Q: The target is a bacterial bifunctional deaminase-reductase C-terminal domain-containing protein from unclassified Alphaproteobacteria.

Target sequence: MSQVRLFTATSLDGFVADSDGDSAWLEPYRQSMFTESGFLEGIGAVILGRRTFQMMQAFGEWPYVDKYAFILTSQEPSWLPLNSFYVTSGIVPAVQAARERTSKDIWVVGGAVTMESALDADLVDIVEICVTPRLIGSGLSMFNSLKRRQKLEFEGIQAFSDGLVKLRYEVVR

Starting nanobody, numbered sequentially along its chain: QVQLVETGGGLVQPGGSLRLSCTASGFTVPPYFMTWYRQAPGKQRELVAVIRISDGFTNYTDSVRGRFTISRDNTKNMVYLQMNSLKPEDTAVYYCNVNMLGSWGQGTQVTVSS

Here is the predicted structure of the unmutated complex.
């Protein structure tokens, strides 16, 4: 059965972006995170919140072309990438639709609200965090509004030559 | 670190052909995708074609399907975009990119004009 996965990067002190929402300090680590890790090969579908989708439109980059995509939004988008769908009814139907389309894993890309919704609905199987060798002192946390505490079980670690460390945890149910 | 170099652009008449090349270097392992994007003046950058390195899967945006072909040379870190039946609407700077790196090269200009 396909697993639902979170996969994101933070500073060593636990932030996904600085206070202004800027995450350019993550750029040097993208090769390790997305190329050397092998993460994308196991993913058949992605789920994105509306703001994450809008950011990708603004940057003109769509890296999910060999995957099904489900965009969580209350408004019909003016256009959709190939193999993409919009979902107005929340994270649970989006995950169900993704499982109907692929036997590979499902990546809940973000943002924070979307990842929190997936965790709060007991949908997430794997949490992977890429910890960068940066201290930024303050910023935006990965999670702010989880409705309940969740227990994780350590599964593994991968270190990279640029100092990135990927931590993999299973969600205990 | 990772370097991307695009070549092969030029001026061509409608109905003509061009072949673009992308050399990507600085990898420790083979990348997942290589992708062509284009950006016309005053427009957002848009995806054109993608190739998955492991198995050769390809995909295209609808406006170029059947006219453009992405391919790779397994013995070199090179990816090609064969562009046939070119139209004025294909005029743009063409960029190659490697999955989710976030940095872009200079690109290569393609101009389709009589």
């Amino acid at each position: 059965m396909s697993q639902v996965r979170l996969f994101t990067a933070t500073s060593l002190d636990g932030f996904v972006a600085d206070s202004d929402g800027d995450s350019a300090w993550l750029e040097p680590y993208r090769q390790s995170m997305f190329t050397e890790s092998g993460f994308l090969e196991g993913i058949g579908a992605v789920i994105l919140g509306r703001r994450t989708f809008q950011m990708m439109q603004a940057f003109g980059e769509w890296p999910y072309v060999d995957k099904y995509a489900f965009i969580l939004t209350s408004q019909e988008p003016s256009w959709l990438p190939l193999n993409s769908f919009y979902v107005t009814s929340g994270i649970v139907p989006a995950v169900q639709a993704a499982r109907e389309r692929t036997s590979k894993d499902i990546w809940v890309v973000g943002g924070a609200v979307t990842m929190e919704s997936a965790l709060d609905a007991d949908l997430v199987d794997i949490v992977e965090i890429c910890v960068t060798p940066r201290l930024i002192g303050s910023g935006l946390s990965m999670f702010n509004s989880l409705k309940r505490r969740q227990k994780l079980e350590f599964e593994g670690i991968q270190a990279f030559s640029d100092g990135l460390v990927k931590l993999r945890y299973e969600v205990v149910r | 670190q990772v370097q991307l170099v695009e070549t092969g652009g030029g001026l061509v008449q409608p109905g003509g052909s061009l072949r673009l090349s992308c050399t990507a270097s600085g990898f420790t392992v083979p990348p997942y995708f290589m992708t062509w994007y284009r950006q016309a003046p005053g427009k957002q950058r848009e995806l054109v074609a993608v190739i998955r390195i492991s198995d050769g899967f390809t995909n295209y945006t609808d406006s170029v399907r059947g006219r453009f072909t992405i391919s790779r040379d397994n013995t070199k870190n090179m990816v090609y975009l064969q562009m046939n039946s070119l139209k004025p609407e294909d005029t743009a700077v063409y960029y190659c990119n490697v999955n989710m790196l976030g940095s872009w090269g200079q690109g290569t200009q393609v101009t389709v004009s009589s």

A: All structures and changes in binding here are predictions, not measurements.

Q: With the starting nanobody as the template, what do Phe27Ser in CDR1 and Val50Ile and Arg52Asn in CDR2 do?

A: The variant ranks far lower, with no reliable pose. In the template, Phe27 grazes target Gln31, Val50 rests against target Val65, and Arg52 forms a salt bridge with target Asp66. Neutral asparagine cannot keep that bridge, which may contribute.

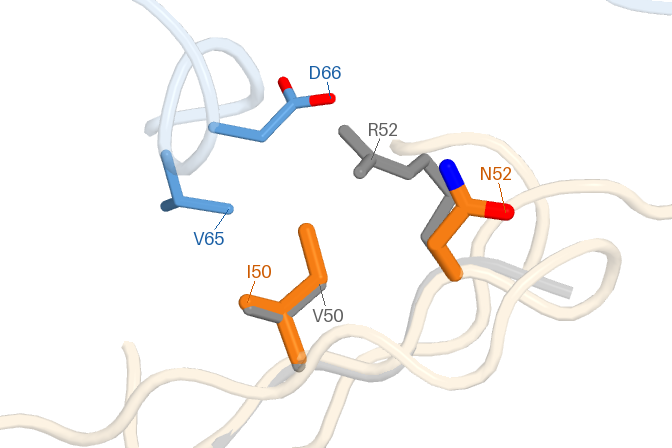
Val50Ile and Arg52Asn overlaid on the template's pose near target Val65 and Asp66, with old side chains gray, new ones orange and target residues blue. The close-ups each come from a single predicted structure, whose polar contacts are dashed; the discussion ignores those that don't recur across predictions.

Q: What about Pro30Gly, Ser54Thr and Asn97Lys, one in each CDR?

A: They score far below the template, and the binding mode is uncertain. The original residues only brush target Thr35, Glu41 and Glu61, respectively, so contacts do not explain the drop.

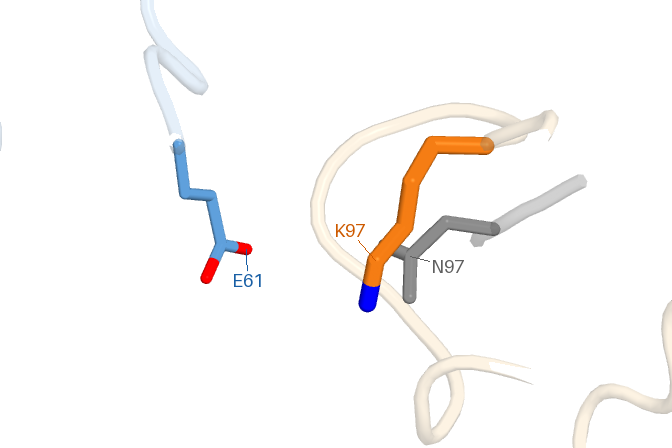
Asn97Lys beside target Glu61.

Q: And Val29Lys in CDR1 with Asn99Arg in CDR3?

A: This is a large predicted loss, without a dependable pose. Val29 lies against helical Thr35 and Glu36 of the target, while Asn99 skims target Leu40. Long, charged side chains may fit poorly at either site.

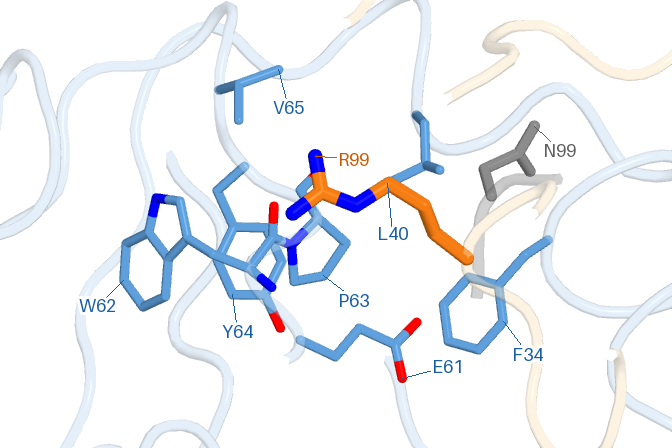
Asn99Arg overlaid on the template's pose near target Leu40 and Glu61 to Val65.

Q: How do Pro30Ala, Phe57Met in CDR2 and Leu101Glu in CDR3 fare?

A: They rank far lower, and the nanobody cannot be placed confidently. Pro30 has little contact to lose, but the other replacements remove an aromatic ring from target Asp66 and a hydrophobic side chain from target Arg30 and Gln31.

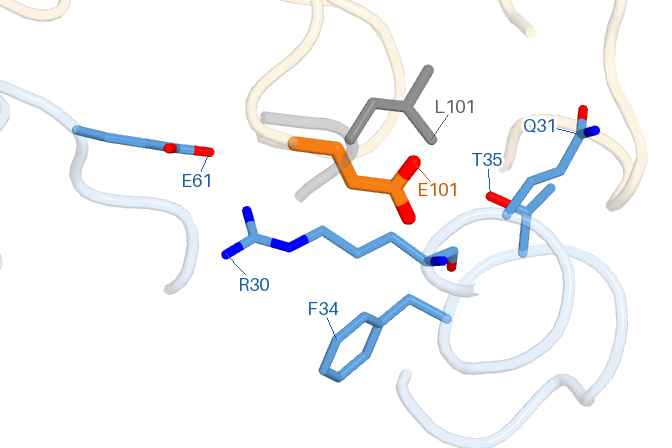
Leu101Glu overlaid on the template's pose near target Arg30 and Gln31.

Q: What follows from Asn59Lys in CDR2 with Asn99Gly and Met100Phe in CDR3?

A: The variant scores above the template and takes its place. Phe100 keeps methionine's contacts with target Phe34, Pro63, Tyr64 and Trp107 and adds Leu40, suggesting that a ring fills this hydrophobic pocket better. The backbones of Gly99 and Phe100 now hydrogen-bond to target Glu61, and Lys59 bonds to the backbone of target Val65, which asparagine only grazed. Any of these could contribute.

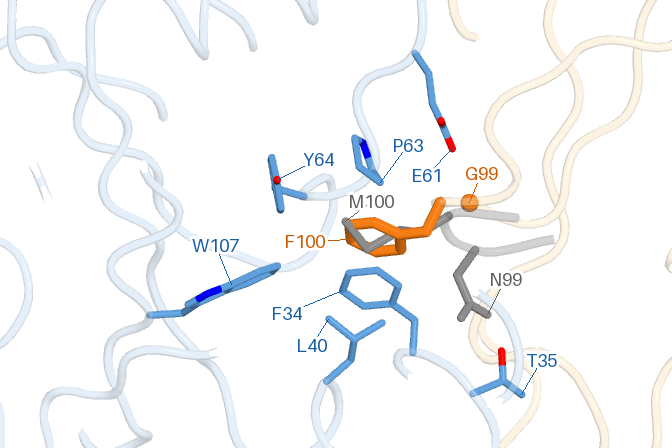
Met100Phe and Asn99Gly among target Phe34, Leu40, Glu61, Pro63, Tyr64 and Trp107.

Q: On that template, what do Val29Leu, Arg52Lys and Gly102Trp in CDR3 give?

A: They are expected to reduce affinity. Leu29 keeps target Glu36 but loses Thr35. Lys52 retains the salt bridge to target Asp66 and adds one to Glu41, while Trp102 leans on target Arg30 and Phe59, where glycine had little contact. Extra contacts do not guarantee a better fit.

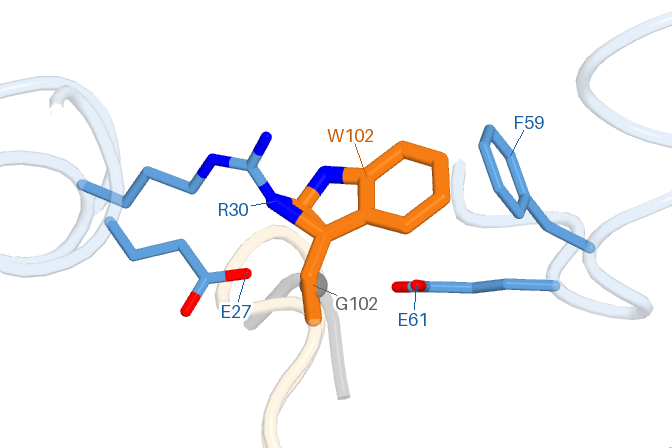
Gly102Trp near target Glu27, Arg30, Phe59 and Glu61.

Q: What about Ser54Gly with Phe100Gly?

A: The pair ranks far lower and yields no trustworthy pose. Ser54 hardly meets the target, so the likelier cause is stripping away the ring that fills the hydrophobic pocket.

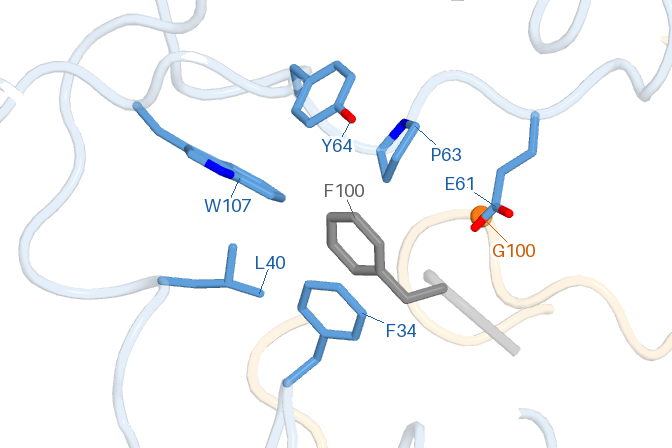
Phe100Gly overlaid on the template's pose near target Phe34, Pro63, Tyr64 and Trp107.

Q: How does CDR3 respond to Asn97Arg, Val98Thr and Gly99Pro?

A: With a predicted gain, making this variant the template. Arg97 turns a glancing contact with target Glu61 into a salt bridge and lies against target Phe59. Pro99 trades glycine's backbone hydrogen bond for packing against target Pro63, and may stiffen CDR3. Thr98 stays peripheral. Elsewhere, Lys59 packs against target Val65, and Gly102's backbone bonds to target Glu27.

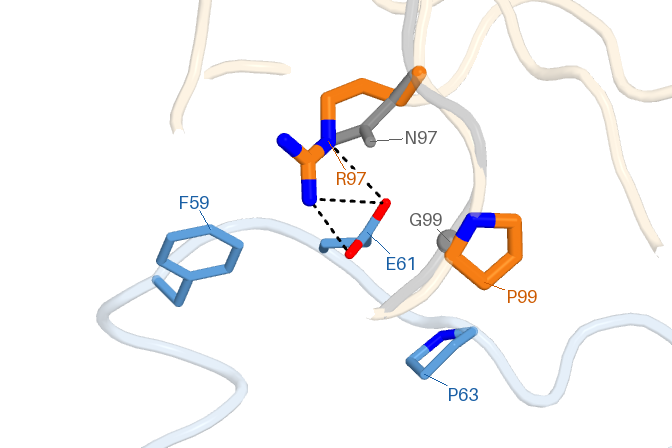
Gly99Pro and Asn97Arg beside target Phe59, Glu61 and Pro63.

Q: What happens with Phe57Trp and Thr98Val?

A: The variant ranks higher and becomes the template. Trp57 covers target Val65 as well as Asp66, and Phe27 settles against target Gln31. Position 98, restored to valine, still only brushes target Glu61, so the broader ring is the more plausible contributor, though it is not tested alone.

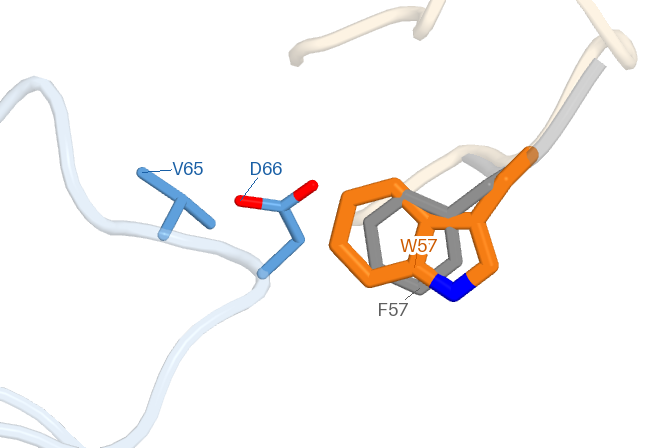
Phe57Trp beside target Val65 and Asp66.

Q: And Arg52Ile, Pro99Ala and Leu101Gly?

A: They score far below the template. Ile52 touches target Asp66 but cannot pair with its charge, Ala99 loses target Pro63, and Gly101 gives up target Arg30 and Gln31. CDR1 also loses hydrogen bonds to target Gln31 and Lys67, and new contacts elsewhere apparently do not compensate.

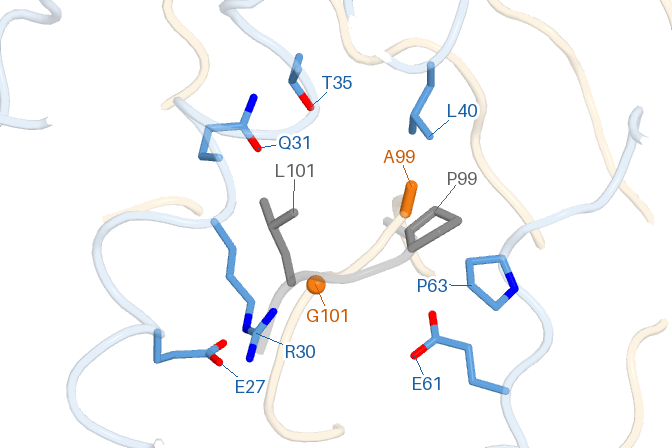
Leu101Gly and Pro99Ala near target Arg30, Gln31, Glu61 and Pro63.

Q: What do Phe27Asn and Tyr32Leu in CDR1 do alongside Pro99Trp?

A: A large loss is predicted, with no convincing pose. The template's Phe27 rests on target Gln31, and Tyr32 packs against target Leu40, Glu41 and Asp66 while hydrogen-bonding to Asp66 and Lys67. Leucine has no hydroxyl for such bonds, and tryptophan may be too bulky beside target Pro63.

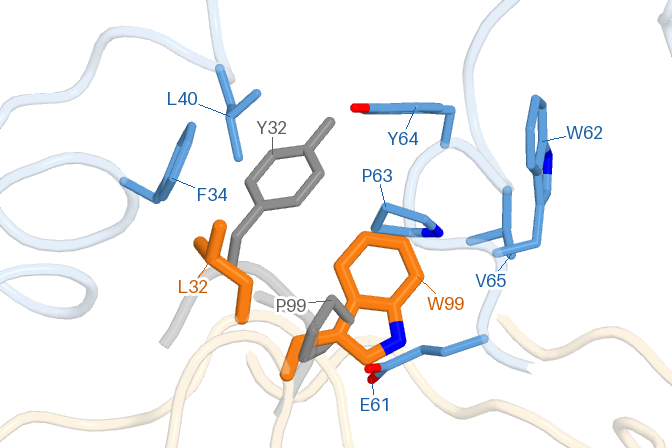
Tyr32Leu and Pro99Trp near target Leu40, Pro63, Tyr64 and Val65.

Q: How about Arg97Leu with Phe100Lys?

A: This variant ranks far lower, its placement unresolved. Leucine cannot form the salt bridge to target Glu61, and lysine would bring a charge to the hydrophobic pocket. Either could be costly.

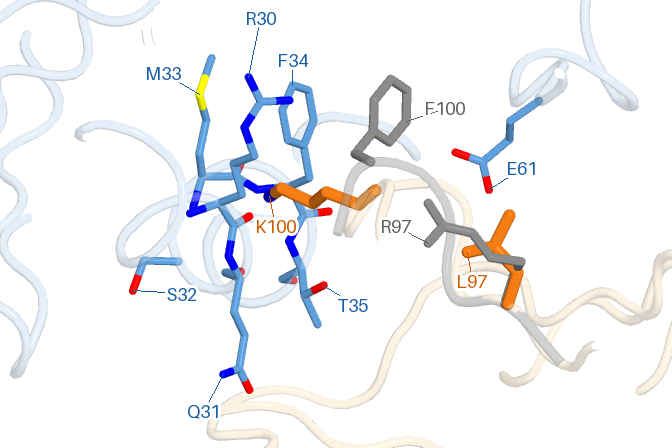
Phe100Lys and Arg97Leu overlaid on the template's pose near target Phe34 and Glu61.

Q: What comes of Phe33Ser in CDR1, Trp57Phe and Pro99Gly?

A: They are expected to reduce affinity sharply, and no clear pose emerges. Aromatic cover over target Val65 and Asp66 shrinks, and the proline against target Pro63 is gone. Phe57 and Gly99 both served in an earlier template, which casts suspicion on Phe33Ser without isolating it.

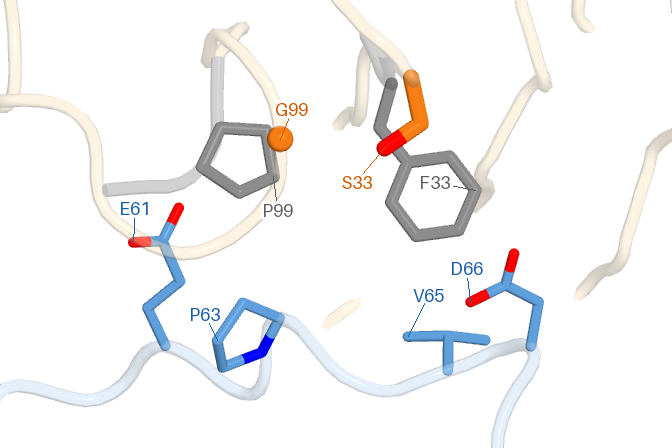
Phe33Ser and Pro99Gly overlaid on the template's pose near target Glu61, Pro63, Val65 and Asp66.

Q: And Tyr32Leu, Lys59Phe and Leu101Tyr?

A: The variant scores far below the template. Leu32 keeps only target Glu41, losing tyrosine's hydrogen bonds, and the nanobody's new Phe59 meets target Leu82 instead of Val65. Tyr101 preserves leucine's packing and adds hydrogen bonds to target Thr35 and the Gln31 backbone, but the losses seem to outweigh these.

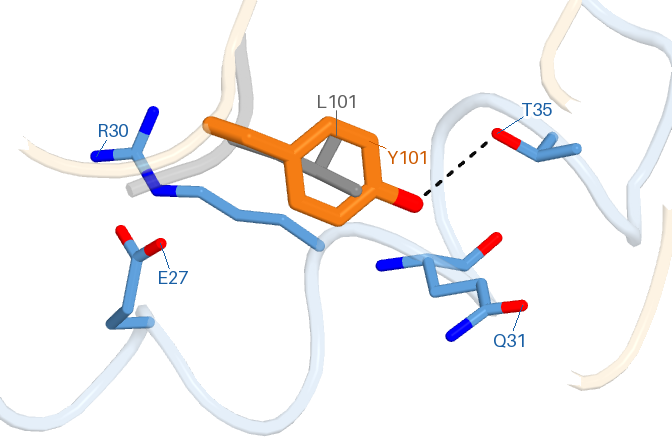
Leu101Tyr near target Glu27, Arg30, Gln31 and Thr35.

Q: What about Val50Ile with Phe100Tyr?

A: Together they bring a large predicted loss. Ile50 still touches target Val65, though Lys59 no longer does. Tyr100 occupies the same pocket and bonds to the backbone of target Pro63, but loses its backbone bond to target Glu61. Burying a hydroxyl or crowding Val65 could be responsible, though such modest contact changes do not readily explain so large a drop.

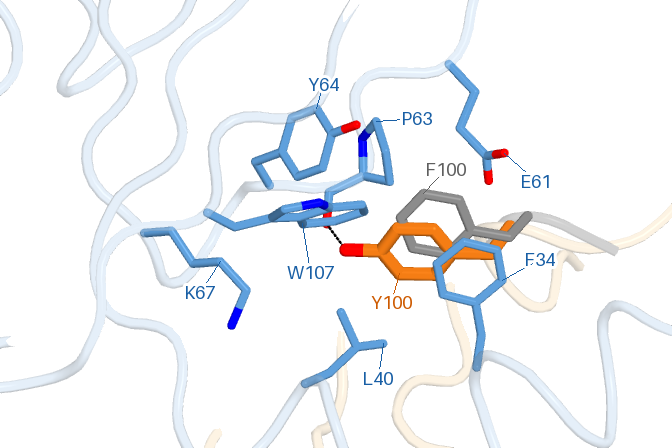
Phe100Tyr among target Phe34, Leu40, Pro63, Tyr64 and Trp107.

Q: Which design is best overall?

A: The template carrying Phe57Trp, Asn59Lys, Asn97Arg, Asn99Pro and Met100Phe relative to the start. It ranks far above the starting nanobody, with a confidently predicted interface.

Final sequence: QVQLVETGGGLVQPGGSLRLSCTASGFTVPPYFMTWYRQAPGKQRELVAVIRISDGWTKYTDSVRGRFTISRDNTKNMVYLQMNSLKPEDTAVYYCRVPFLGSWGQGTQVTVSS

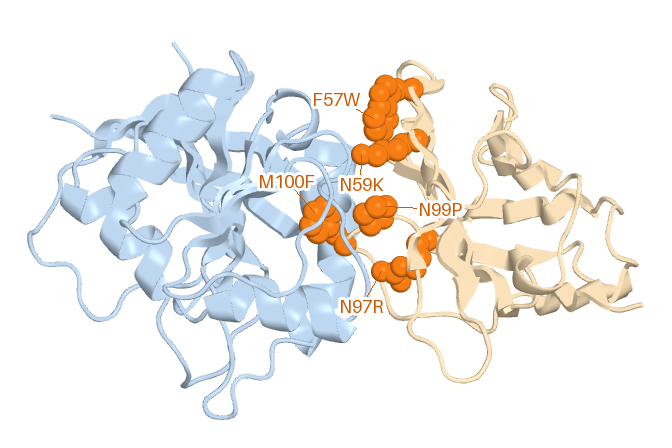
The final complex, with the target pale blue, the nanobody pale orange and side chains that differ from the start as orange spheres.

Q: What does this target want from a binder?

A: The predictions favor phenylalanine at nanobody position 100, in the pocket of target Phe34, Leu40, Pro63, Tyr64 and Trp107, flanked by a compact Pro99 and a hydrophobic Leu101. They favor positive charges at 52 and 97, with arginines pairing with target Asp66 and Glu61. Around target Val65 and Asp66, they favor aromatic Phe33 and Trp57, a small Val50 and the long side chain of Lys59. Tyr32 supplies both packing and hydrogen bonds, while Phe27 and Val29 rest on the helical stretch around target Gln31 and Thr35.

Because replacements always come in groups, individual verdicts remain inferences. Still, the predictions argue against emptying the pocket or adding polar groups to it, neutralizing either arginine, removing the CDR1 aromatics, or putting a bulky side chain at position 99.